# Side-chain swaps in a nanobody designed against an HPr family protein

The target is an HPr family phosphocarrier protein from a Poribacteria bacterium.

Target sequence: MVAKKNIIVSMRIDVKKANRIADVAKGFESKISLQKELMKANAKSIMGVIMLVADEGDELEIIADGVDSDAAIKTLENLISG

Starting nanobody, numbered sequentially along the chain: EVKLVESGGGLVQPGGSLRLSCAASGFTVSSNLMGWYRQTPGKQRDLVADILPNGGIRYGDSVKGRFTISRDNTKNTVYLQMNSLKPEDTAVYYCARLDVTDDSVVYYWGQGTQVTVSS

Structure prediction before any mutation:
């Protein structure tokens, strides 16, 4: 089951934040992507998230496909936008 | 052998400028995530700036607009241009190469160079 949500980055995603995002994402069964403009990254990959070069105010789309997709989106939204 | 050598630190008055250099050997700086970090006694190393293989750059909030990271691929060197220096910029500055995988981050550090901003 695919769920999608557009969010706004509240704080720059540096290496430390990317590591935490990937750790949290790995706790879900869903396949999770973060998309910024034309760049799409596996949310469970530290390097993938880093390469987005996401800063405060940037728009990201969270895309989750799996049984826990709604929970994954909610949790990642709180982490990235909260 | 991965080796990083920082230089360019020193004592400078508030409002002054310094340029730090990080000469790398054993790998190509343009193909790696490279960064500058700084540390004051008793605290963790904080991101100052990093530069990604694709050219993406990030700055710490306290240095944004004052510092500029760059690289010279022909010299295999990463730079940090520090302008409008403040006493709170006083720290040991470290060059880093970050080996990032899906599951881990491994840091390779230089020896550090001291920057002191004082009247």
């Amino acid at each position: 089951m695919v769920a999608k949500k557009n969010i706004i980055v509240s704080m720059r995603i540096d290496v430390k934040k990317a590591n935490r995002i990937a750790d949290v994402a790995k706790g879900f069964e869903s396949k999770i992507s973060l998309q910024k403009e034309l760049m799409k990254a596996n949310a469970k990959s530290i390097m993938g998230v880093i390469m987005l070069v996401a800063d405060e105010g940037d728009e990201l789309e969270i895309i989750a496909d799996g049984v826990d997709s709604d929970a994954a989106i909610k949790t990642l939204e709180n982490l990235i936008s909260g | 052998e991965v080796k990083l050598v920082e230089s360019g630190g020193g004592l400078v008055q508030p409002g002054g400028s310094l340029r730090l250099s990080c000469a790398a050997s054993g790998f190509t700086v343009s193909s790696n995530l490279m960064g500058w970090y700084r540390q004051t006694p008793g605290k963790q190393r904080d991101l100052v700036a990093d530069i990604l293989p694709n050219g993406g750059i990030r700055y710490g909030d306290s240095v944004k607009g004052r510092f500029t990271i760059s690289r010279d691929n022909t010299k295999n060197t990463v730079y940090l241009q520090m302008n409008s220096l403040k006493p709170e910029d006083t720290a040991v500055y470290y060059c880093a190469r970050l080996d990032v995988t899906d599951d881990s981050v491994v840091y390779y550090w230089g020896q550090g160079t001291q920057v002191t901003v004082s009247s």

All structures and binding outcomes here are computed predictions rather than measurements.

(1) If proline in place of the binder's Val105, in CDR3, is tested, it should come out behind the starting design. Neither molecule is placed reliably on the target, so contacts cannot explain the loss. The starting design remains the incumbent, the best so far and the basis for the next swap.

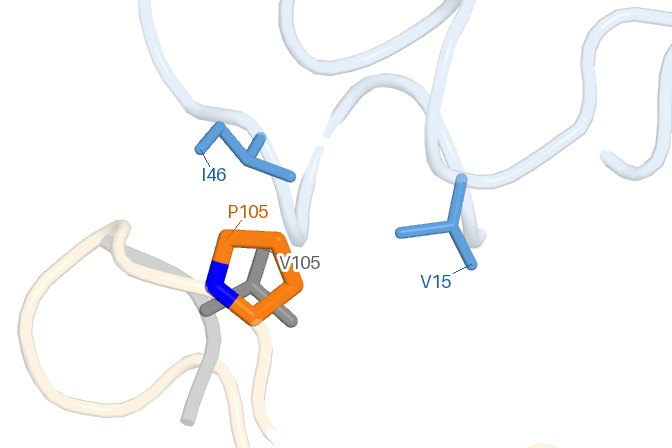
Proline in place of Val105 beside target Val15 and Ile46, with the old side chain gray, the new one orange and target residues blue. The close-ups each come from a single predicted structure, whose polar contacts are dashed; the text follows the consensus of the predictions, so the two can differ.

(2) With tryptophan in place of Leu98 in CDR3, predicted affinity decreases. The indole may be too bulky here, although the binding geometry is too uncertain to confirm this.

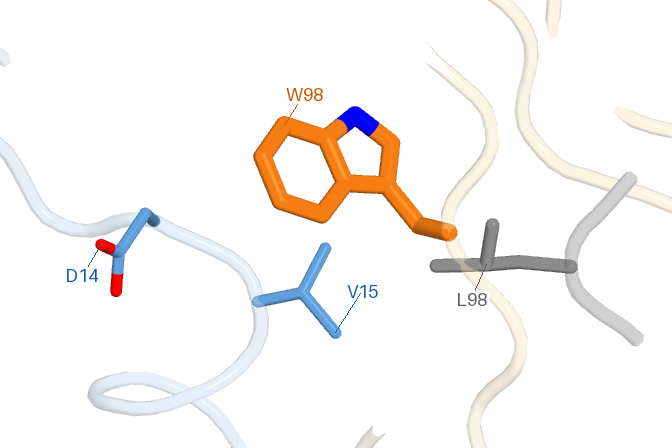
Tryptophan in place of Leu98, with target Asp14 and Val15.

(3) In the variant with isoleucine in place of Thr101 in CDR3, modelled recognition of the target is poorer than in the incumbent. The swap keeps a branched side chain and removes a hydroxyl, but no dependable complex shows why that matters.

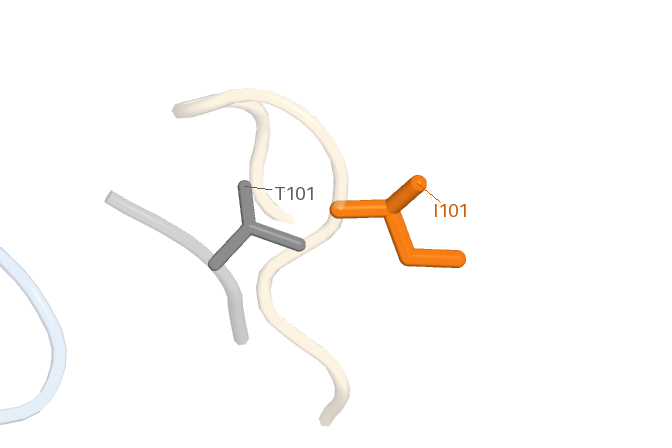
Isoleucine in place of Thr101, with the old binder laid onto the new pose and no target residue near enough to draw.

(4) Tryptophan in place of Asp102 in CDR3 is a probable impairment. A small acidic group gives way to a large aromatic one, and neither has an identifiable partner at this step.

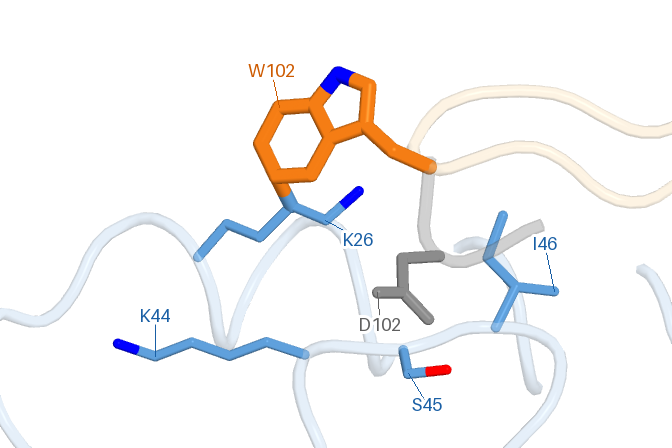
Tryptophan in place of Asp102, with target Lys26, Lys44, Ser45 and Ile46.

(5) If isoleucine in place of Val100 in CDR3 is tested, it should come out about level with the incumbent. The extra carbon seems tolerated, but it leaves the docking unresolved and is not carried forward.

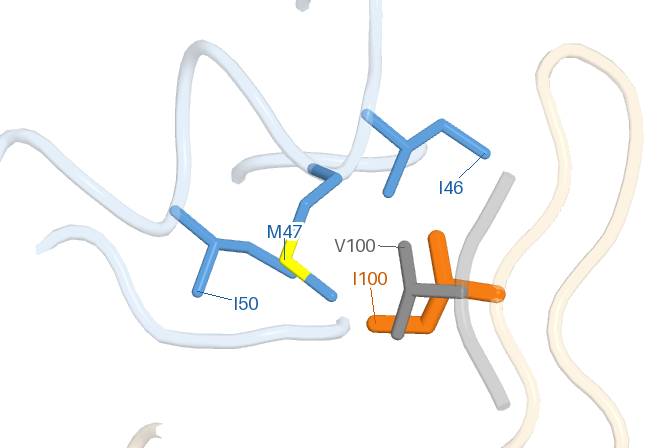
Isoleucine in place of Val100, with target Ile46, Met47 and Ile50.

(6) With phenylalanine in place of Leu52 in CDR2, computed affinity falls. Both residues are hydrophobic, so size or shape may be responsible, though there are no trustworthy contacts to compare.

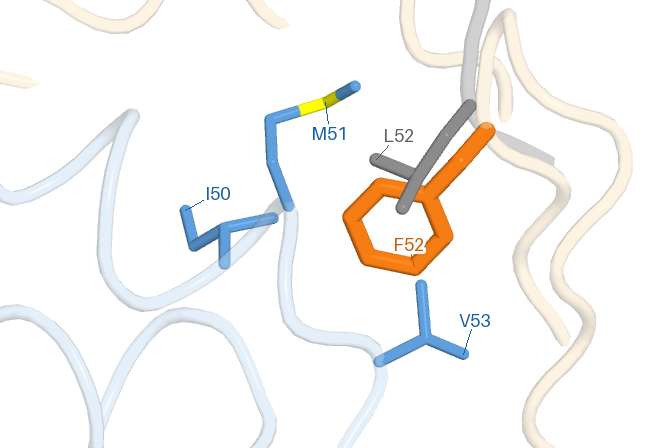
Phenylalanine in place of Leu52, with target Ile50, Met51 and Val53.

(7) In the variant with tyrosine in place of the binder's Thr101, recognition is predicted to be poorer than in the incumbent. The binder's orientation remains uncertain. Since isoleucine also loses here, a small side chain may suit this position.

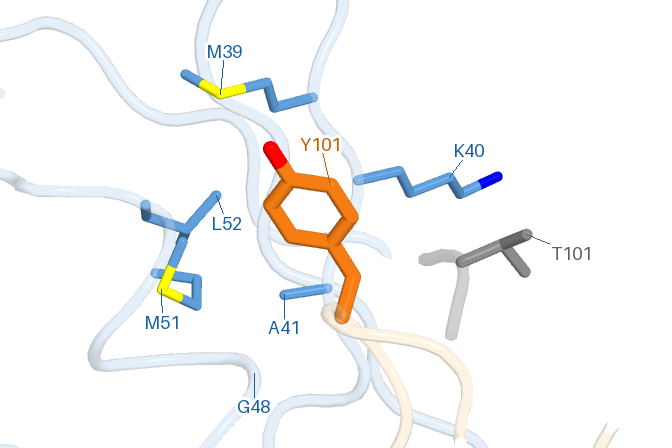
Tyrosine in place of Thr101, with the old binder laid onto the new pose beside target Met39, Lys40, Ala41, Gly48, Met51 and Leu52.

(8) Phenylalanine in place of the binder's Leu98 is expected to impair binding. Again no reliable complex emerges, but together with tryptophan this result suggests that aromatic bulk fits poorly here. The starting design is still the incumbent.

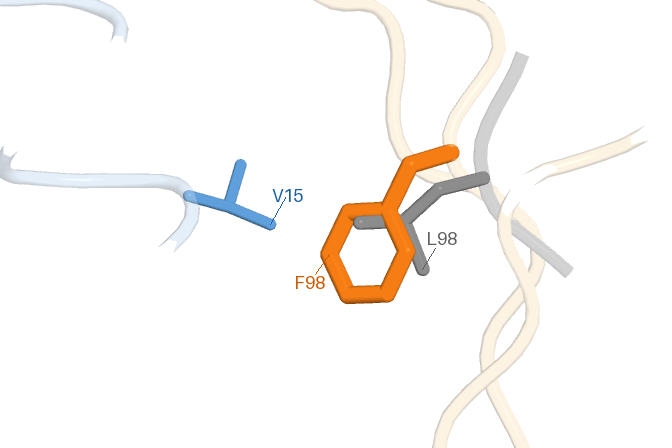
Phenylalanine in place of Leu98, with target Val15.

(9) If alanine in place of Gly56 in CDR2 is tested, it should come out ahead, and this variant becomes the incumbent. The binder now adopts a credible pose, in which Ala56 grazes target Val53. So light a contact hardly explains the gain. Alanine allows fewer backbone conformations than glycine and may steady the loop.

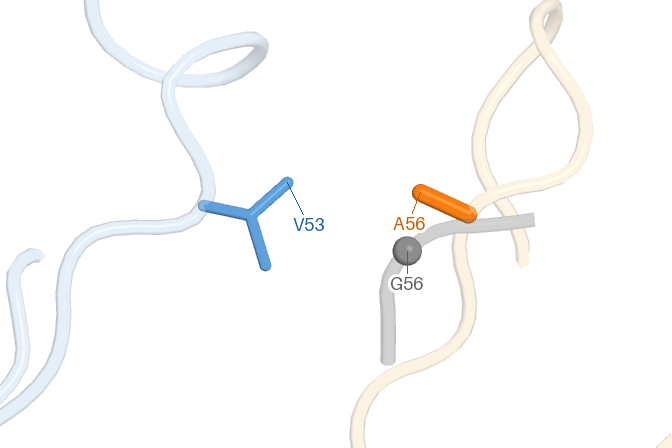
Alanine in place of Gly56, with target Val53.

(10) With alanine in place of Val105 in CDR3, predicted affinity drops sharply. Valine rests against target Val15 and Ile46, whereas the alanine variant has no well-defined placement. A lone methyl group is probably too small to cover these hydrophobic residues.

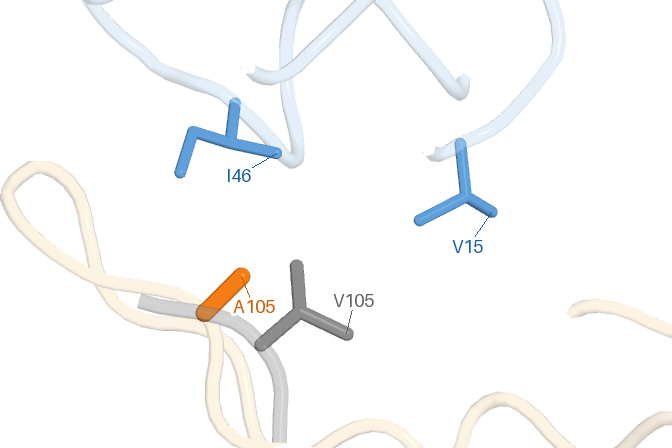
Alanine in place of Val105, with target Val15 and Ile46.

(11) In the variant with proline in place of Tyr107 in CDR3, modelled recognition is far poorer than in the incumbent. Tyrosine only brushes target Val15, yet the swap leaves the whole pose in doubt. The cause may lie in the loop itself, since proline restricts the backbone and removes an amide hydrogen.

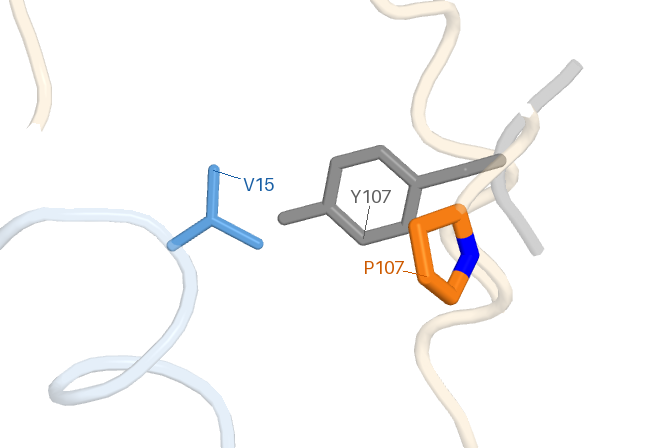
Proline in place of Tyr107, with target Val15.

(12) Proline in place of Tyr59 in CDR2 is predicted to make little difference. Both residues form a backbone hydrogen bond with target Arg12, which may explain why the aromatic ring is dispensable. The incumbent keeps its tyrosine.

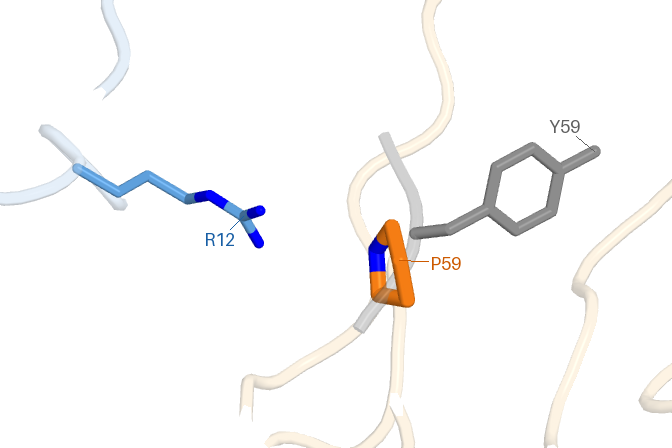
Proline in place of Tyr59, with target Arg12.

(13) If isoleucine in place of Arg58 in CDR2 is tested, it should come out far ahead of the incumbent. Arginine hydrogen-bonds to the backbone of target Ile13 and leans on target Val53, while isoleucine lies against target Arg12 and Asp14. The binder's framework also joins in: Leu47 meets target Asp14, and Lys64 forms a salt bridge with target Asp55. Replacing a long cationic side chain near target Arg12 with a compact nonpolar one plausibly lets this face sit closer. The swap is kept.

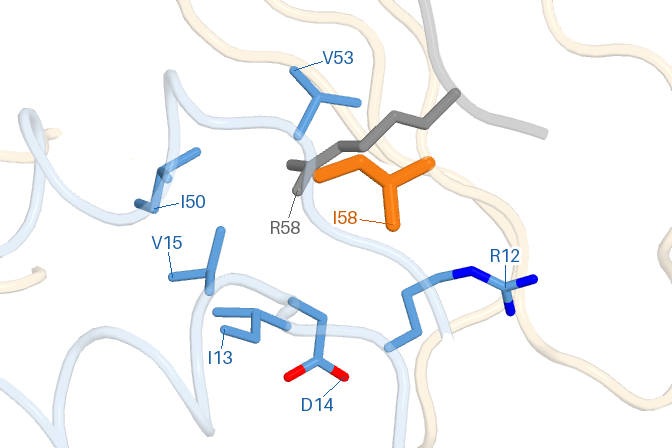
Isoleucine in place of Arg58, with target Arg12, Ile13, Asp14, Val15, Ile50 and Val53.

(14) With tryptophan in place of Asp50 in CDR2 and serine in place of Leu98 in CDR3, computed affinity decreases greatly. In the incumbent, Leu98 sits against target Val15 and Asp50 just reaches it; the variant cannot be docked with confidence. Crowding by tryptophan and lost hydrophobic contact with serine are both possible, and this step cannot separate them.

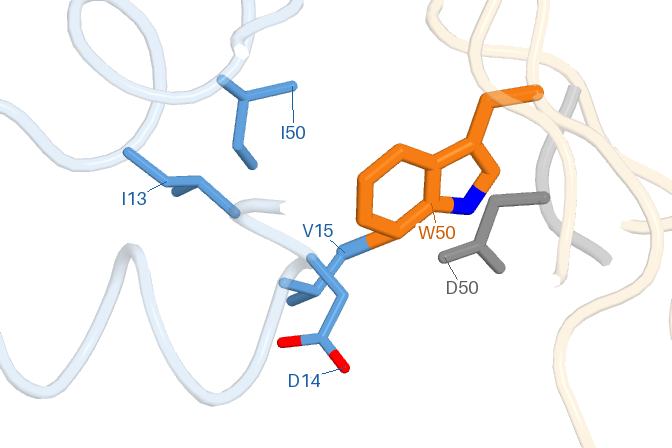
Tryptophan in place of Asp50, with target Ile13, Asp14, Val15 and Ile50.

(15) In the variant with threonine in place of Ile57 in CDR2 and isoleucine in place of Leu98 in CDR3, predicted recognition improves over the incumbent. Thr57 lightly touches target Val53, whereas Ile57 has no consistent partner. Ile98 preserves the contact with target Val15, and the binder's Ile58 loses its contact with target Asp14. These changes do not clearly explain the gain, and neither swap can be credited alone. Both are carried forward.

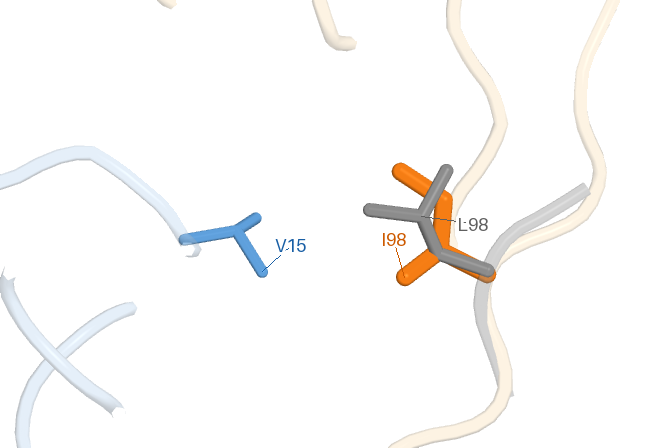
Isoleucine in place of Leu98, with target Val15.

(16) Glutamine in place of the binder's Ile58 is predicted to be a severe impairment. Glutamine keeps the contact with target Arg12, adds a hydrogen bond to it and reaches target Val53, while the binder's Gln44 gains a hydrogen bond to target Lys16. However, the binder's Leu33 parts from target Ile50, and its Asp61 loses a salt bridge with target Arg12. Like arginine, glutamine may favor a less productive seating of the binder, for which hydrogen bonds do not compensate.

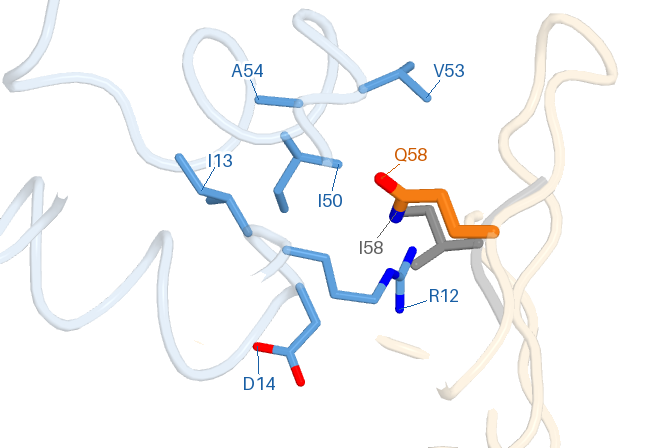
Glutamine in place of Ile58, with target Arg12, Ile13, Asp14, Ile50, Val53 and Ala54.

(17) If valine in place of Leu33 in CDR1 and proline in place of Val105 in CDR3 are tested together, they should come out behind the incumbent. The shorter Val33 still meets target Met47 but no longer reaches Ile50, while Pro105 retains valine's contacts with target Val15, Asn19 and Ile46. The binder's Pro53 and Ile58 gain contacts with target Met47 and Ile50, respectively, but its Asp102 loses a backbone hydrogen bond to target Lys26. Proline alone is unfavorable in the first step, although in this background either swap could be responsible.

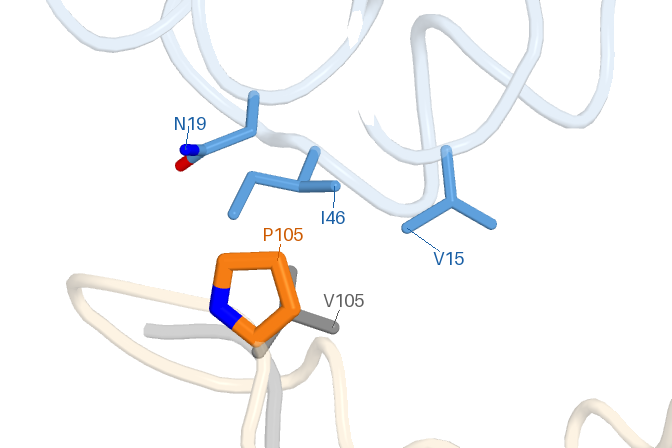
Proline in place of Val105, with target Val15, Asn19 and Ile46.

The best design overall is the incumbent from step 15, with alanine in place of Gly56, threonine in place of Ile57, and isoleucine in place of both Arg58 and Leu98. It is predicted to bind far better than the starting design, and its interface is modelled with moderate confidence.

Final sequence: EVKLVESGGGLVQPGGSLRLSCAASGFTVSSNLMGWYRQTPGKQRDLVADILPNGATIYGDSVKGRFTISRDNTKNTVYLQMNSLKPEDTAVYYCARIDVTDDSVVYYWGQGTQVTVSS

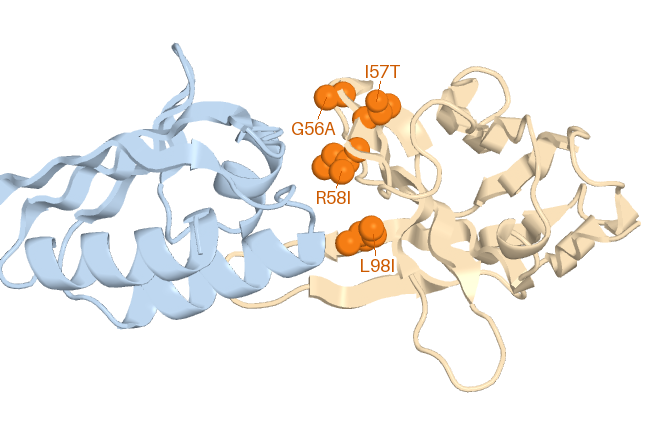
The whole final complex, with the target pale blue, the binder pale orange and side chains that differ from the start as orange spheres.

The predictions favor a binder that covers the target's hydrophobic helical surface with medium-sized aliphatic side chains. In CDR3, Ile98 meets target Val15, Val100 meets target Ile46, Met47 and Ile50, and Val105 meets target Val15, Asn19 and Ile46. The other loops extend this patch, with Leu33 against target Met47 and Ile50, Leu52 against target Ile50 and Met51, and the polar Asn54 against target Met51. In CDR2, the best-supported individual choices are alanine at position 56 and a nonpolar isoleucine at 58, beside target Arg12.

Around this core, the favored design pairs opposite charges: binder Asp61 with target Arg12, binder Lys64 with target Asp55, and binder Asp103 with target Lys26, although no swap tests these binder positions directly. Binder positions 59 and 102 add backbone hydrogen bonds to target Arg12 and Lys26, respectively, and position 59 tolerates proline.

In the binder, the predictions argue against aromatic bulk at 52, 98 and 102, larger residues at 101, long polar or cationic side chains at 58, alanine at 105, and proline at 105 or 107. They favor well-fitted aliphatic contacts with the surrounding salt bridges intact over added bulk or extra hydrogen bonds.